Designing a minibinder for a Kosakonia DUF1795 protein

The target is a DUF1795 domain-containing protein from Kosakonia.

Target sequence: MGSDRFLEGKAELLRGDEMSVQKLDFYADDEGITTDLTLPAFGAQAVQCTALECDVADGNIRETLAFLIHQQYAIFEKAVIAAQNYTLSIYSAALSELTLIRIYLLPPEKRCFGLLFSNEIDPEHGIGMKFTGCDLTKIGSAETAFL

Starting binder sequence: MSWLEYKFLFSNLKPSIFNKLVKDSKGKGAEGFLKAFTNYAIKEGYITEEEVKKMSRYQLIKKLYEISRDLPQ

Predicted structure:
Amino acid sequence: MGSDRFLEGKAELLRGDEMSVQKLDFYADDEGITTDLTLPAFGAQAVQCTALECDVADGNIRETLAFLIHQQYAIFEKAVIAAQNYTLSIYSAALSELTLIRIYLLPPEKRCFGLLFSNEIDPEHGIGMKFTGCDLTKIGSAETAFL
Amino acid sequence: MSWLEYKFLFSNLKPSIFNKLVKDSKGKGAEGFLKAFTNYAIKEGYITEEEVKKMSRYQLIKKLYEISRDLPQ
């Protein structure tokens, strides 16, 4: 009844995210392969999304991008909670705002990516988060996002 | 990696050391900095040339990051 149409709607949304990845312009240089990406859950500004030390945007990179685009609101919710807990734990302070600076795609593992945020309290160290799927696997200073 | 990543990775370096390594990179960007820091680490006795030969680029960057955190000032 309504469930068949609902599932079709979800399938089209996922396929739409894959088509959006196909429209992205990737550019390669000696640092890796990069595209500019806007994730509305994190803000209106585009950020660089990079696979470091890679020279081709293969299927795993593109799948991780599509996953991130599709799940961005769930990921954002977890990132905010994690950053709040981290800021309280490390700095004994409340988080004032969370600003995404750069995204790292971490092949060859599927759906593994890093998020780099500014850190108003400690700008020289940032806040880095590593995810597998929607699960936060590590949080720390900026290098956590890309090492 | 770009200068963005390196500034975060090596934020604990004493400014005089960081500036020397930037100068020694001779305007060759992040690759020049990596080479300069590797040479510095060898010269100061933190790693050997033989150890570096056995490392991937990722392993080398991670080792230099660890060295940068262990430089007391």

All structures here are computed, and every effect on binding is a prediction drawn from them, not a measurement.

The first variant puts leucine in place of both Met1 and Glu5 of the binder. Met1 rests against the target's Leu52 and Phe146. Glu5, in the first helix, forms a salt bridge with the target's Arg102, hydrogen-bonds to Tyr104 and packs against Tyr104 and Phe146. The result is a large predicted loss, with no reliable placement on the target. Leucine can make neither polar bond, a likely cost, although the two swaps cannot be judged separately.

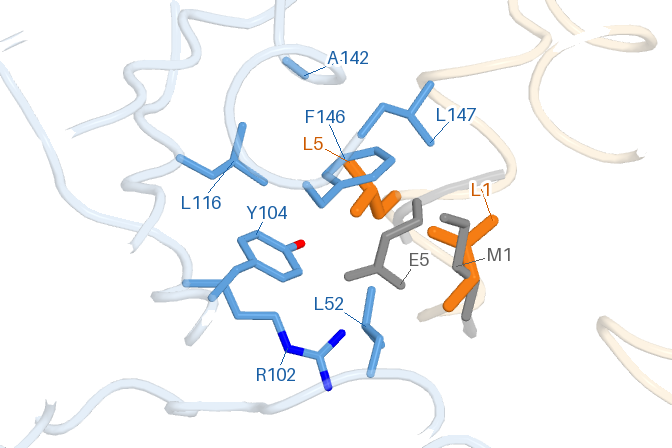
Leucines at binder positions 1 and 5, laid onto the earlier pose near the target's Leu52, Arg102, Tyr104 and Phe146, with old side chains gray, new ones orange and target residues blue. Here and below, any dashes link polar atoms that lie close in one sampled model; a bond that most other predictions lack is treated as absent in the text.

The starting design remains the current lead. It next receives aspartate in place of Glu5 and threonine in place of Leu4, which grazes the target's Ile101, Arg102, Tyr104 and Leu116. This variant is a much poorer predicted binder, and its position is uncertain. Aspartate keeps the charge but is one carbon shorter, so it may not reach Glu5's partners. Threonine also offers less nonpolar surface than leucine.

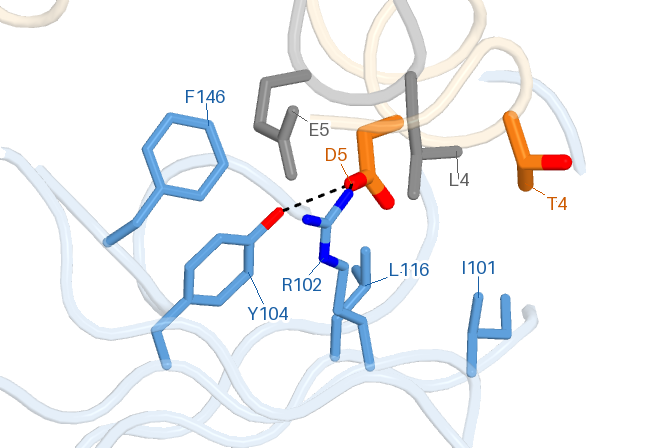
Thr4 and Asp5 of the binder near the target's Ile101, Arg102, Tyr104 and Leu116.

Another variant has phenylalanine in place of Leu4, leucine in place of Glu5 and arginine in place of Tyr65. That tyrosine, in the binder's fifth helix, hydrogen-bonds to the target's Glu143 and lies against Glu143 and Leu147. The swaps are expected to reduce affinity sharply, and no dependable complex emerges. The missing carboxylate at position 5 is again a suspect.

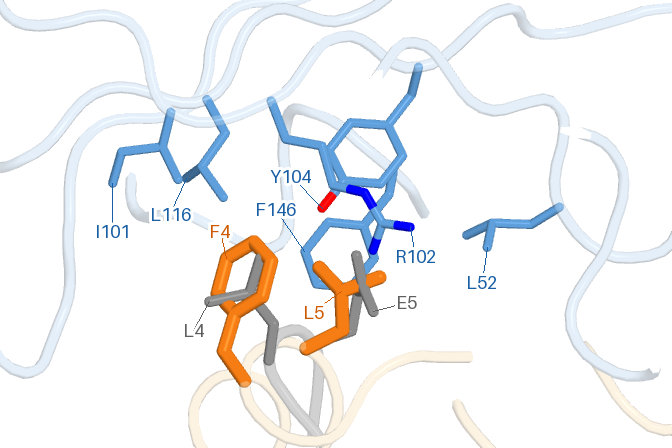
Binder Phe4 and Leu5, laid onto the earlier pose near the target's Arg102, Tyr104 and Leu116.

Phenylalanine in place of Trp3, alanine in place of Gly32 and arginine in place of Tyr58 come next. Of these binder residues only Tyr58 steadily touches the target, at Leu147. A predicted loss follows, and the binding arrangement is unresolved. A charged side chain may suit that leucine less well than a ring does, though the other swaps could disturb the binder's own fold.

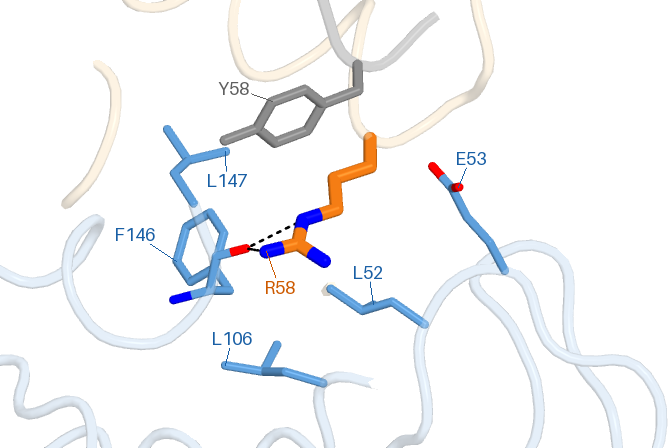
Arginine in place of binder Tyr58, near the target's Leu52, Glu53 and Leu147.

The next variant places leucine at Phe8 and lysine at Leu9 in the binder's first helix. Phe8 nestles among the target's Leu116, Glu124, His125, Gly126 and Ala142, while Leu9 meets Phe146 and Leu147. The predicted loss is large, and the binder finds no definite seat. Leucine probably fills the ring's space incompletely, and lysine brings charge to a nonpolar patch.

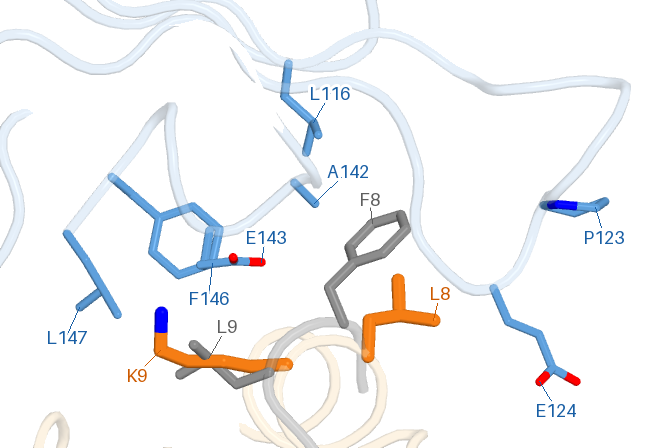
Binder Leu8 and Lys9, laid onto the earlier pose near the target's Leu116, Ala142, Phe146 and Leu147.

Phenylalanine in place of the lightly engaged Leu4 is now paired with aspartate in place of the salt-bridging Glu5. This too is a far poorer predicted binder, without a trustworthy bound structure. Aspartate has now fared badly beside two different neighbors, supporting the inference that position 5 needs length as well as charge.

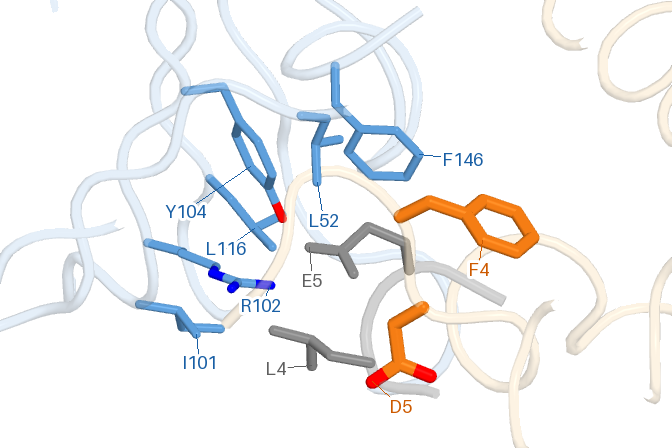
Binder Phe4 and Asp5, laid onto the earlier pose near the target's Arg102, Tyr104 and Leu116.

The following variant combines phenylalanine in place of Leu4, histidine in place of Ser11 and phenylalanine in place of Tyr58. Leu4 only brushes the target and Tyr58 leans on its Leu147. Ser11, in a binder loop, touches the target's Glu124 and hydrogen-bonds to its backbone. The combination gives a predicted gain and becomes the current lead.

Phe4 now packs against the target's Arg102 and Leu116, His11 contacts and hydrogen-bonds to His125, and Phe58 meets both Glu53 and Leu147. This packing may outweigh the loss of hydrogen bonds from the binder's Ser2 and Asn12, and a closer approach of its Glu5 to the target's like-charged Glu31. No single swap can take the credit, but Phe4 is evidently tolerated, which further implicates position 5 in the earlier losses.

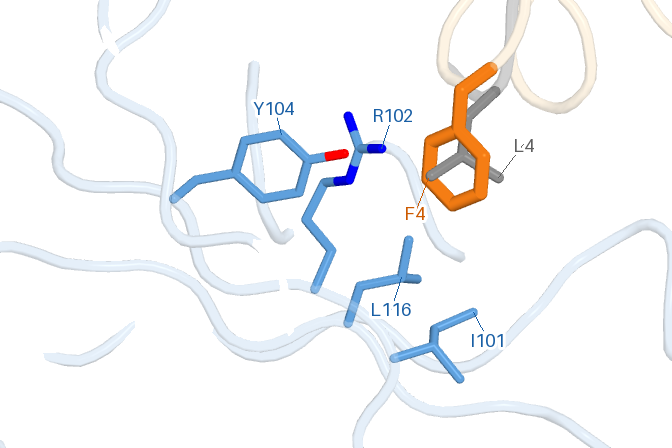
Phenylalanine in place of binder Leu4, beside the target's Ile101, Arg102, Tyr104 and Leu116.

The new lead receives threonine in place of Met1 and asparagine in place of Phe58. Met1 packs against the target's Leu52 and Phe146 and has a backbone hydrogen bond with Glu53, while Phe58 covers Glu53 and Leu147. Affinity is expected to fall steeply, and the model cannot place the binder with confidence. Both replacements are smaller and more polar, and probably leave this nonpolar surface poorly covered.

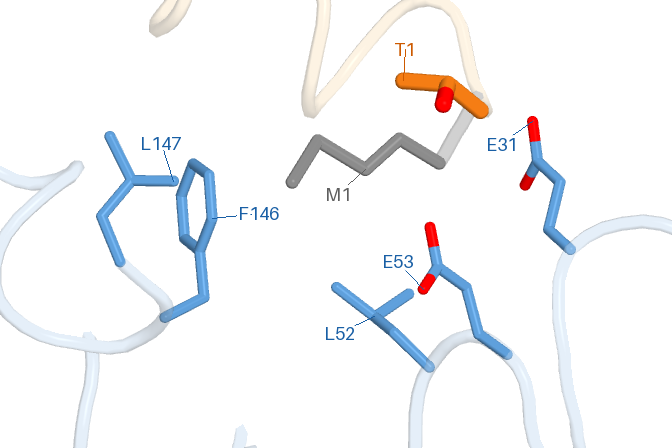
Threonine in place of binder Met1, near the target's Leu52, Glu53 and Phe146.

Next come glutamate in place of Met1, valine in place of Leu9 and arginine in place of Tyr65. The old residues together cover the target's Leu52, Glu143, Phe146 and Leu147. The outcome is a large predicted loss with no settled docking. Glutamate would put negative charge against nonpolar residues and near the target's Glu53, although Arg65 may also contribute.

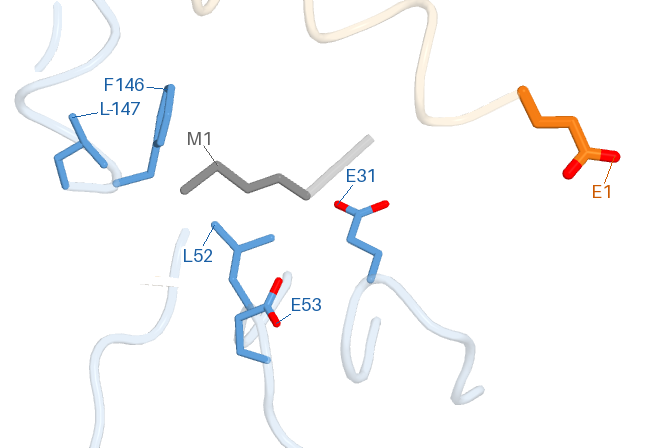
Binder Glu1, laid onto the earlier pose near the target's Glu31, Leu52, Glu53 and Phe146.

Leucine in place of Phe8 and lysine in place of Leu9 return, joined by histidine in place of Arg57. The first two positions pack around the target's Leu116 and Phe146 respectively, and Arg57 forms a salt bridge with its Glu53. The variant is a much poorer predicted binder, with an uncertain pose. The same pair fared badly before, so the lost salt bridge is not needed to explain this.

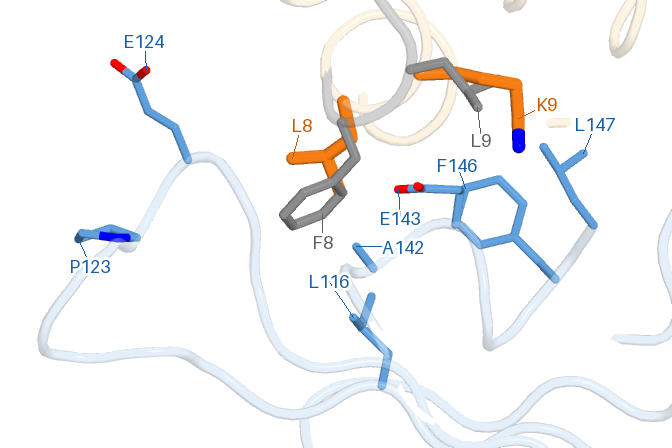
Binder Leu8 and Lys9, laid onto the earlier pose near the target's Leu116, Glu124, Phe146 and Leu147.

Another variant has methionine in place of His11, which hydrogen-bonds to the target's His125, and arginine in place of Tyr65, which sits against its Glu143 and Leu147. A large predicted loss results, and no convincing complex forms. Methionine lacks histidine's polar ring. Arginine might seem a natural partner for Glu143, yet every variant carrying it has fared badly, suggesting that charge does not replace the tyrosine's packing.

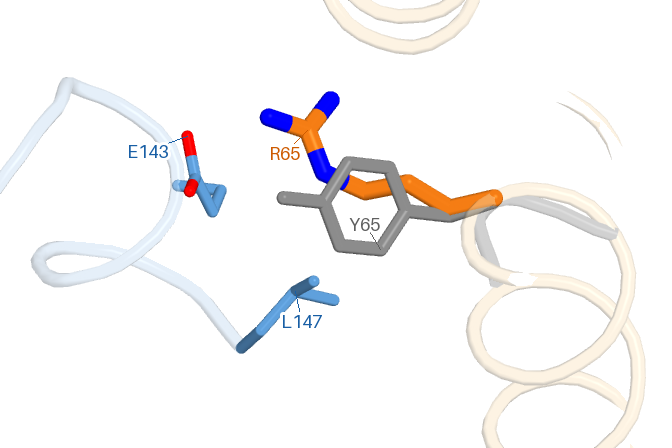
Binder Arg65, laid onto the earlier pose beside the target's Glu143 and Leu147.

The lead then takes phenylalanine in place of Met1, tyrosine in place of Phe8 and methionine in place of Arg57. Met1 covers the target's Leu52 and Phe146, Phe8 sits among Leu116, Glu124, His125 and Ala142, and Arg57 pairs with Glu53. These swaps are expected to enhance affinity, and the variant becomes the current lead.

Phe1 keeps methionine's contacts and extends its packing to the target's Glu53 and Leu147, and the binder's Glu5 now touches the target's Leu52. Tyr8 keeps the same neighbors, while Met57 lies against Glu53 without a salt bridge. Broader coverage by Phe1 is a plausible cause, though it is not tested alone.

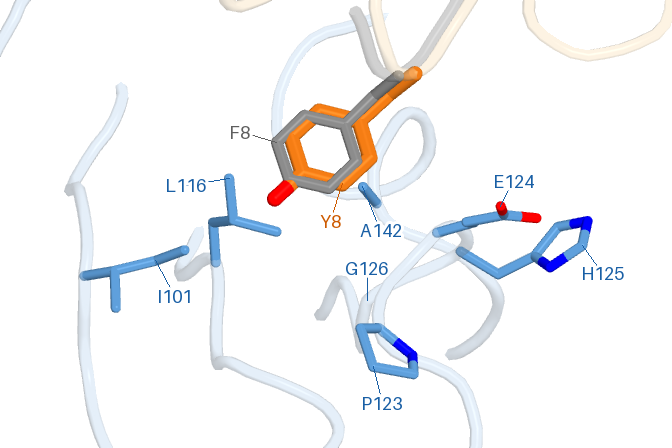
Tyrosine in place of binder Phe8, among the target's Leu116, Glu124, His125 and Ala142.

The next swaps are arginine in place of Ser2, which skims the target's Glu31, and phenylalanine in place of Glu5, still bonded to its Arg102 and Tyr104. Predicted binding is far poorer, with no clear position on the target. As with leucine, a nonpolar side chain at position 5 cannot supply those bonds, which probably matters here.

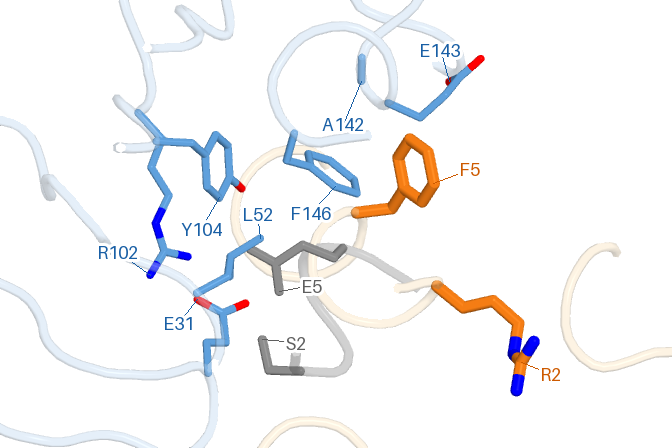
Binder Arg2 and Phe5 near the target's Glu31, Arg102, Tyr104 and Phe146.

Phenylalanine in place of Leu9, tyrosine in place of Phe58 and leucine in place of Lys62 follow. Leu9 touches the target's Phe146 and Leu147, Phe58 now rests on Leu52 and Glu53, and Lys62 has no lasting contact. The predicted loss is large and the pose unreliable. Tyr58 was accommodated in the starting design, so crowding by the ring at position 9 is a reasonable, unproven explanation.

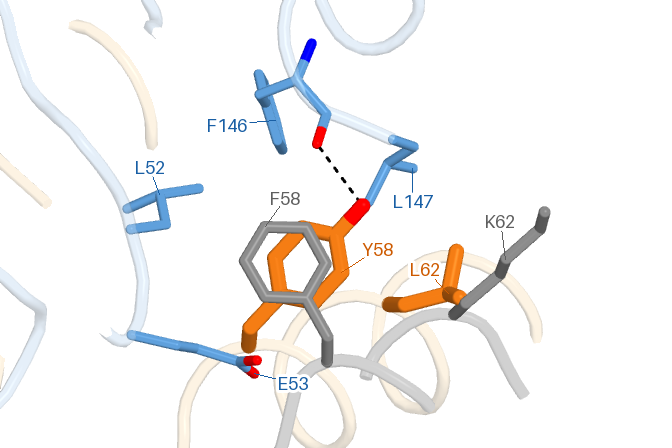
Binder Tyr58 and Leu62 near the target's Leu52, Glu53 and Leu147.

A further variant carries glycine in place of Ser2, valine in place of Leu9 and leucine in place of Lys62. Of the three, only Leu9 packs firmly against the target. Predicted affinity is essentially unchanged, and the current lead stays. Val9 retains the target's Phe146 and Leu147, and Gly2 still skims Glu31. The target's Leu147 loses the binder's Tyr65 but gains Ile61 and a light touch from Leu62. Val9 and Leu62 thus appear tolerable, pointing to their companion swaps in the earlier losses.

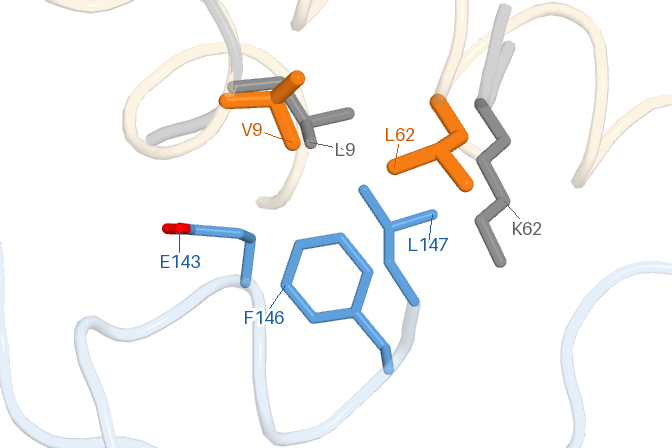
Binder Val9 and Leu62 beside the target's Glu143, Phe146 and Leu147.

Tryptophan in place of Phe4 is then paired with tyrosine in place of Met57. Phe4 lies against the target's Arg102 and Leu116, and Met57 against its Glu53. The pair is expected to reduce affinity greatly, leaving the bound arrangement in doubt. Both replacements are bulkier, and either may exceed the room available.

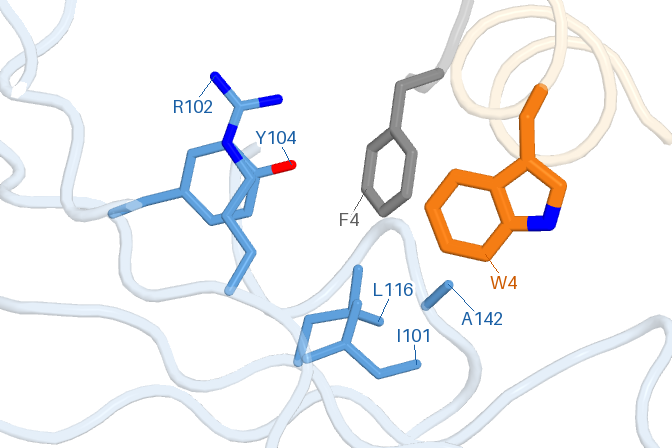
Tryptophan in place of binder Phe4, near the target's Arg102, Tyr104 and Leu116.

The next variant has glycine in place of Ser2 and valine in place of Ile61. Ser2 only grazes the target's Glu31, and Ile61, in the binder's fifth helix, makes no steady contact. The predicted gain is large, and this variant becomes the current lead. Gly2 still grazes the target's Glu31, Val61 lightly touches its Leu147, and the binder's Lys62 replaces Tyr65 in packing against that leucine. These modest changes do not explain the size of the gain. Gly2 brought no net gain in its earlier combination, so Val61 may matter, perhaps by letting the helix settle differently, but neither swap is isolated.

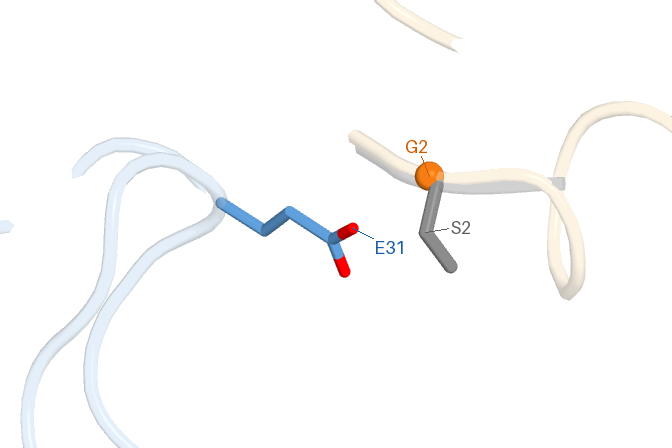
Glycine in place of binder Ser2, beside the target's Glu31.

This is the best design overall, a far better predicted binder than the start, with a confidently modeled interface. It carries forward Phe1, Gly2, Phe4, Tyr8, His11, Met57, Phe58 and Val61.

Final binder sequence: FGWFEYKYLFHNLKPSIFNKLVKDSKGKGAEGFLKAFTNYAIKEGYITEEEVKKMSMFQLVKKLYEISRDLPQ

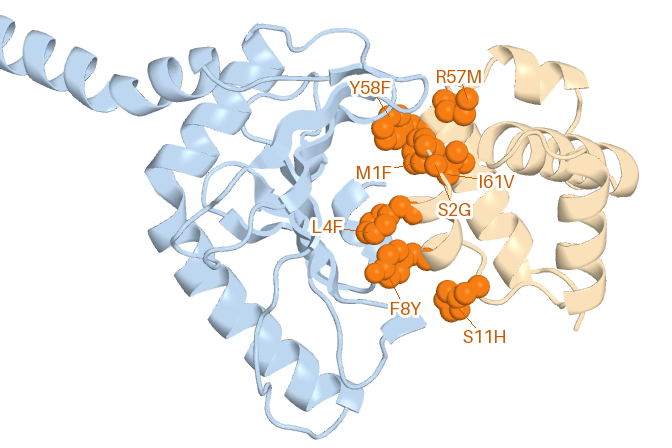
The final complex, with the target pale blue, the binder pale orange and side chains that differ from the start shown as orange spheres.

The predictions favor a binder whose first helix holds glutamate at position 5, reaching the target's Arg102 and Tyr104. Around it they favor rings: phenylalanine at position 1 over the target's Leu52, Phe146 and Leu147, phenylalanine at 4 against Arg102 and Leu116, phenylalanine or tyrosine at 8 between Leu116 and His125, and histidine at 11 beside His125. Position 9 suits leucine or valine against the target's Phe146. In the fifth helix, the favored residues are Met57 and Phe58 by the target's Glu53, Val61 and Lys62 near Leu147, and Tyr65 bonded to Glu143, accompanied by glycine at position 2.

Since the swaps came in groups, the cautions are inferences. The predictions disfavor shortening Glu5 or making it nonpolar, giving up the rings at binder positions 8, 58 or 65, placing polar or charged side chains at 1 or 9, and adding bulk such as tryptophan at 4 or phenylalanine at 9.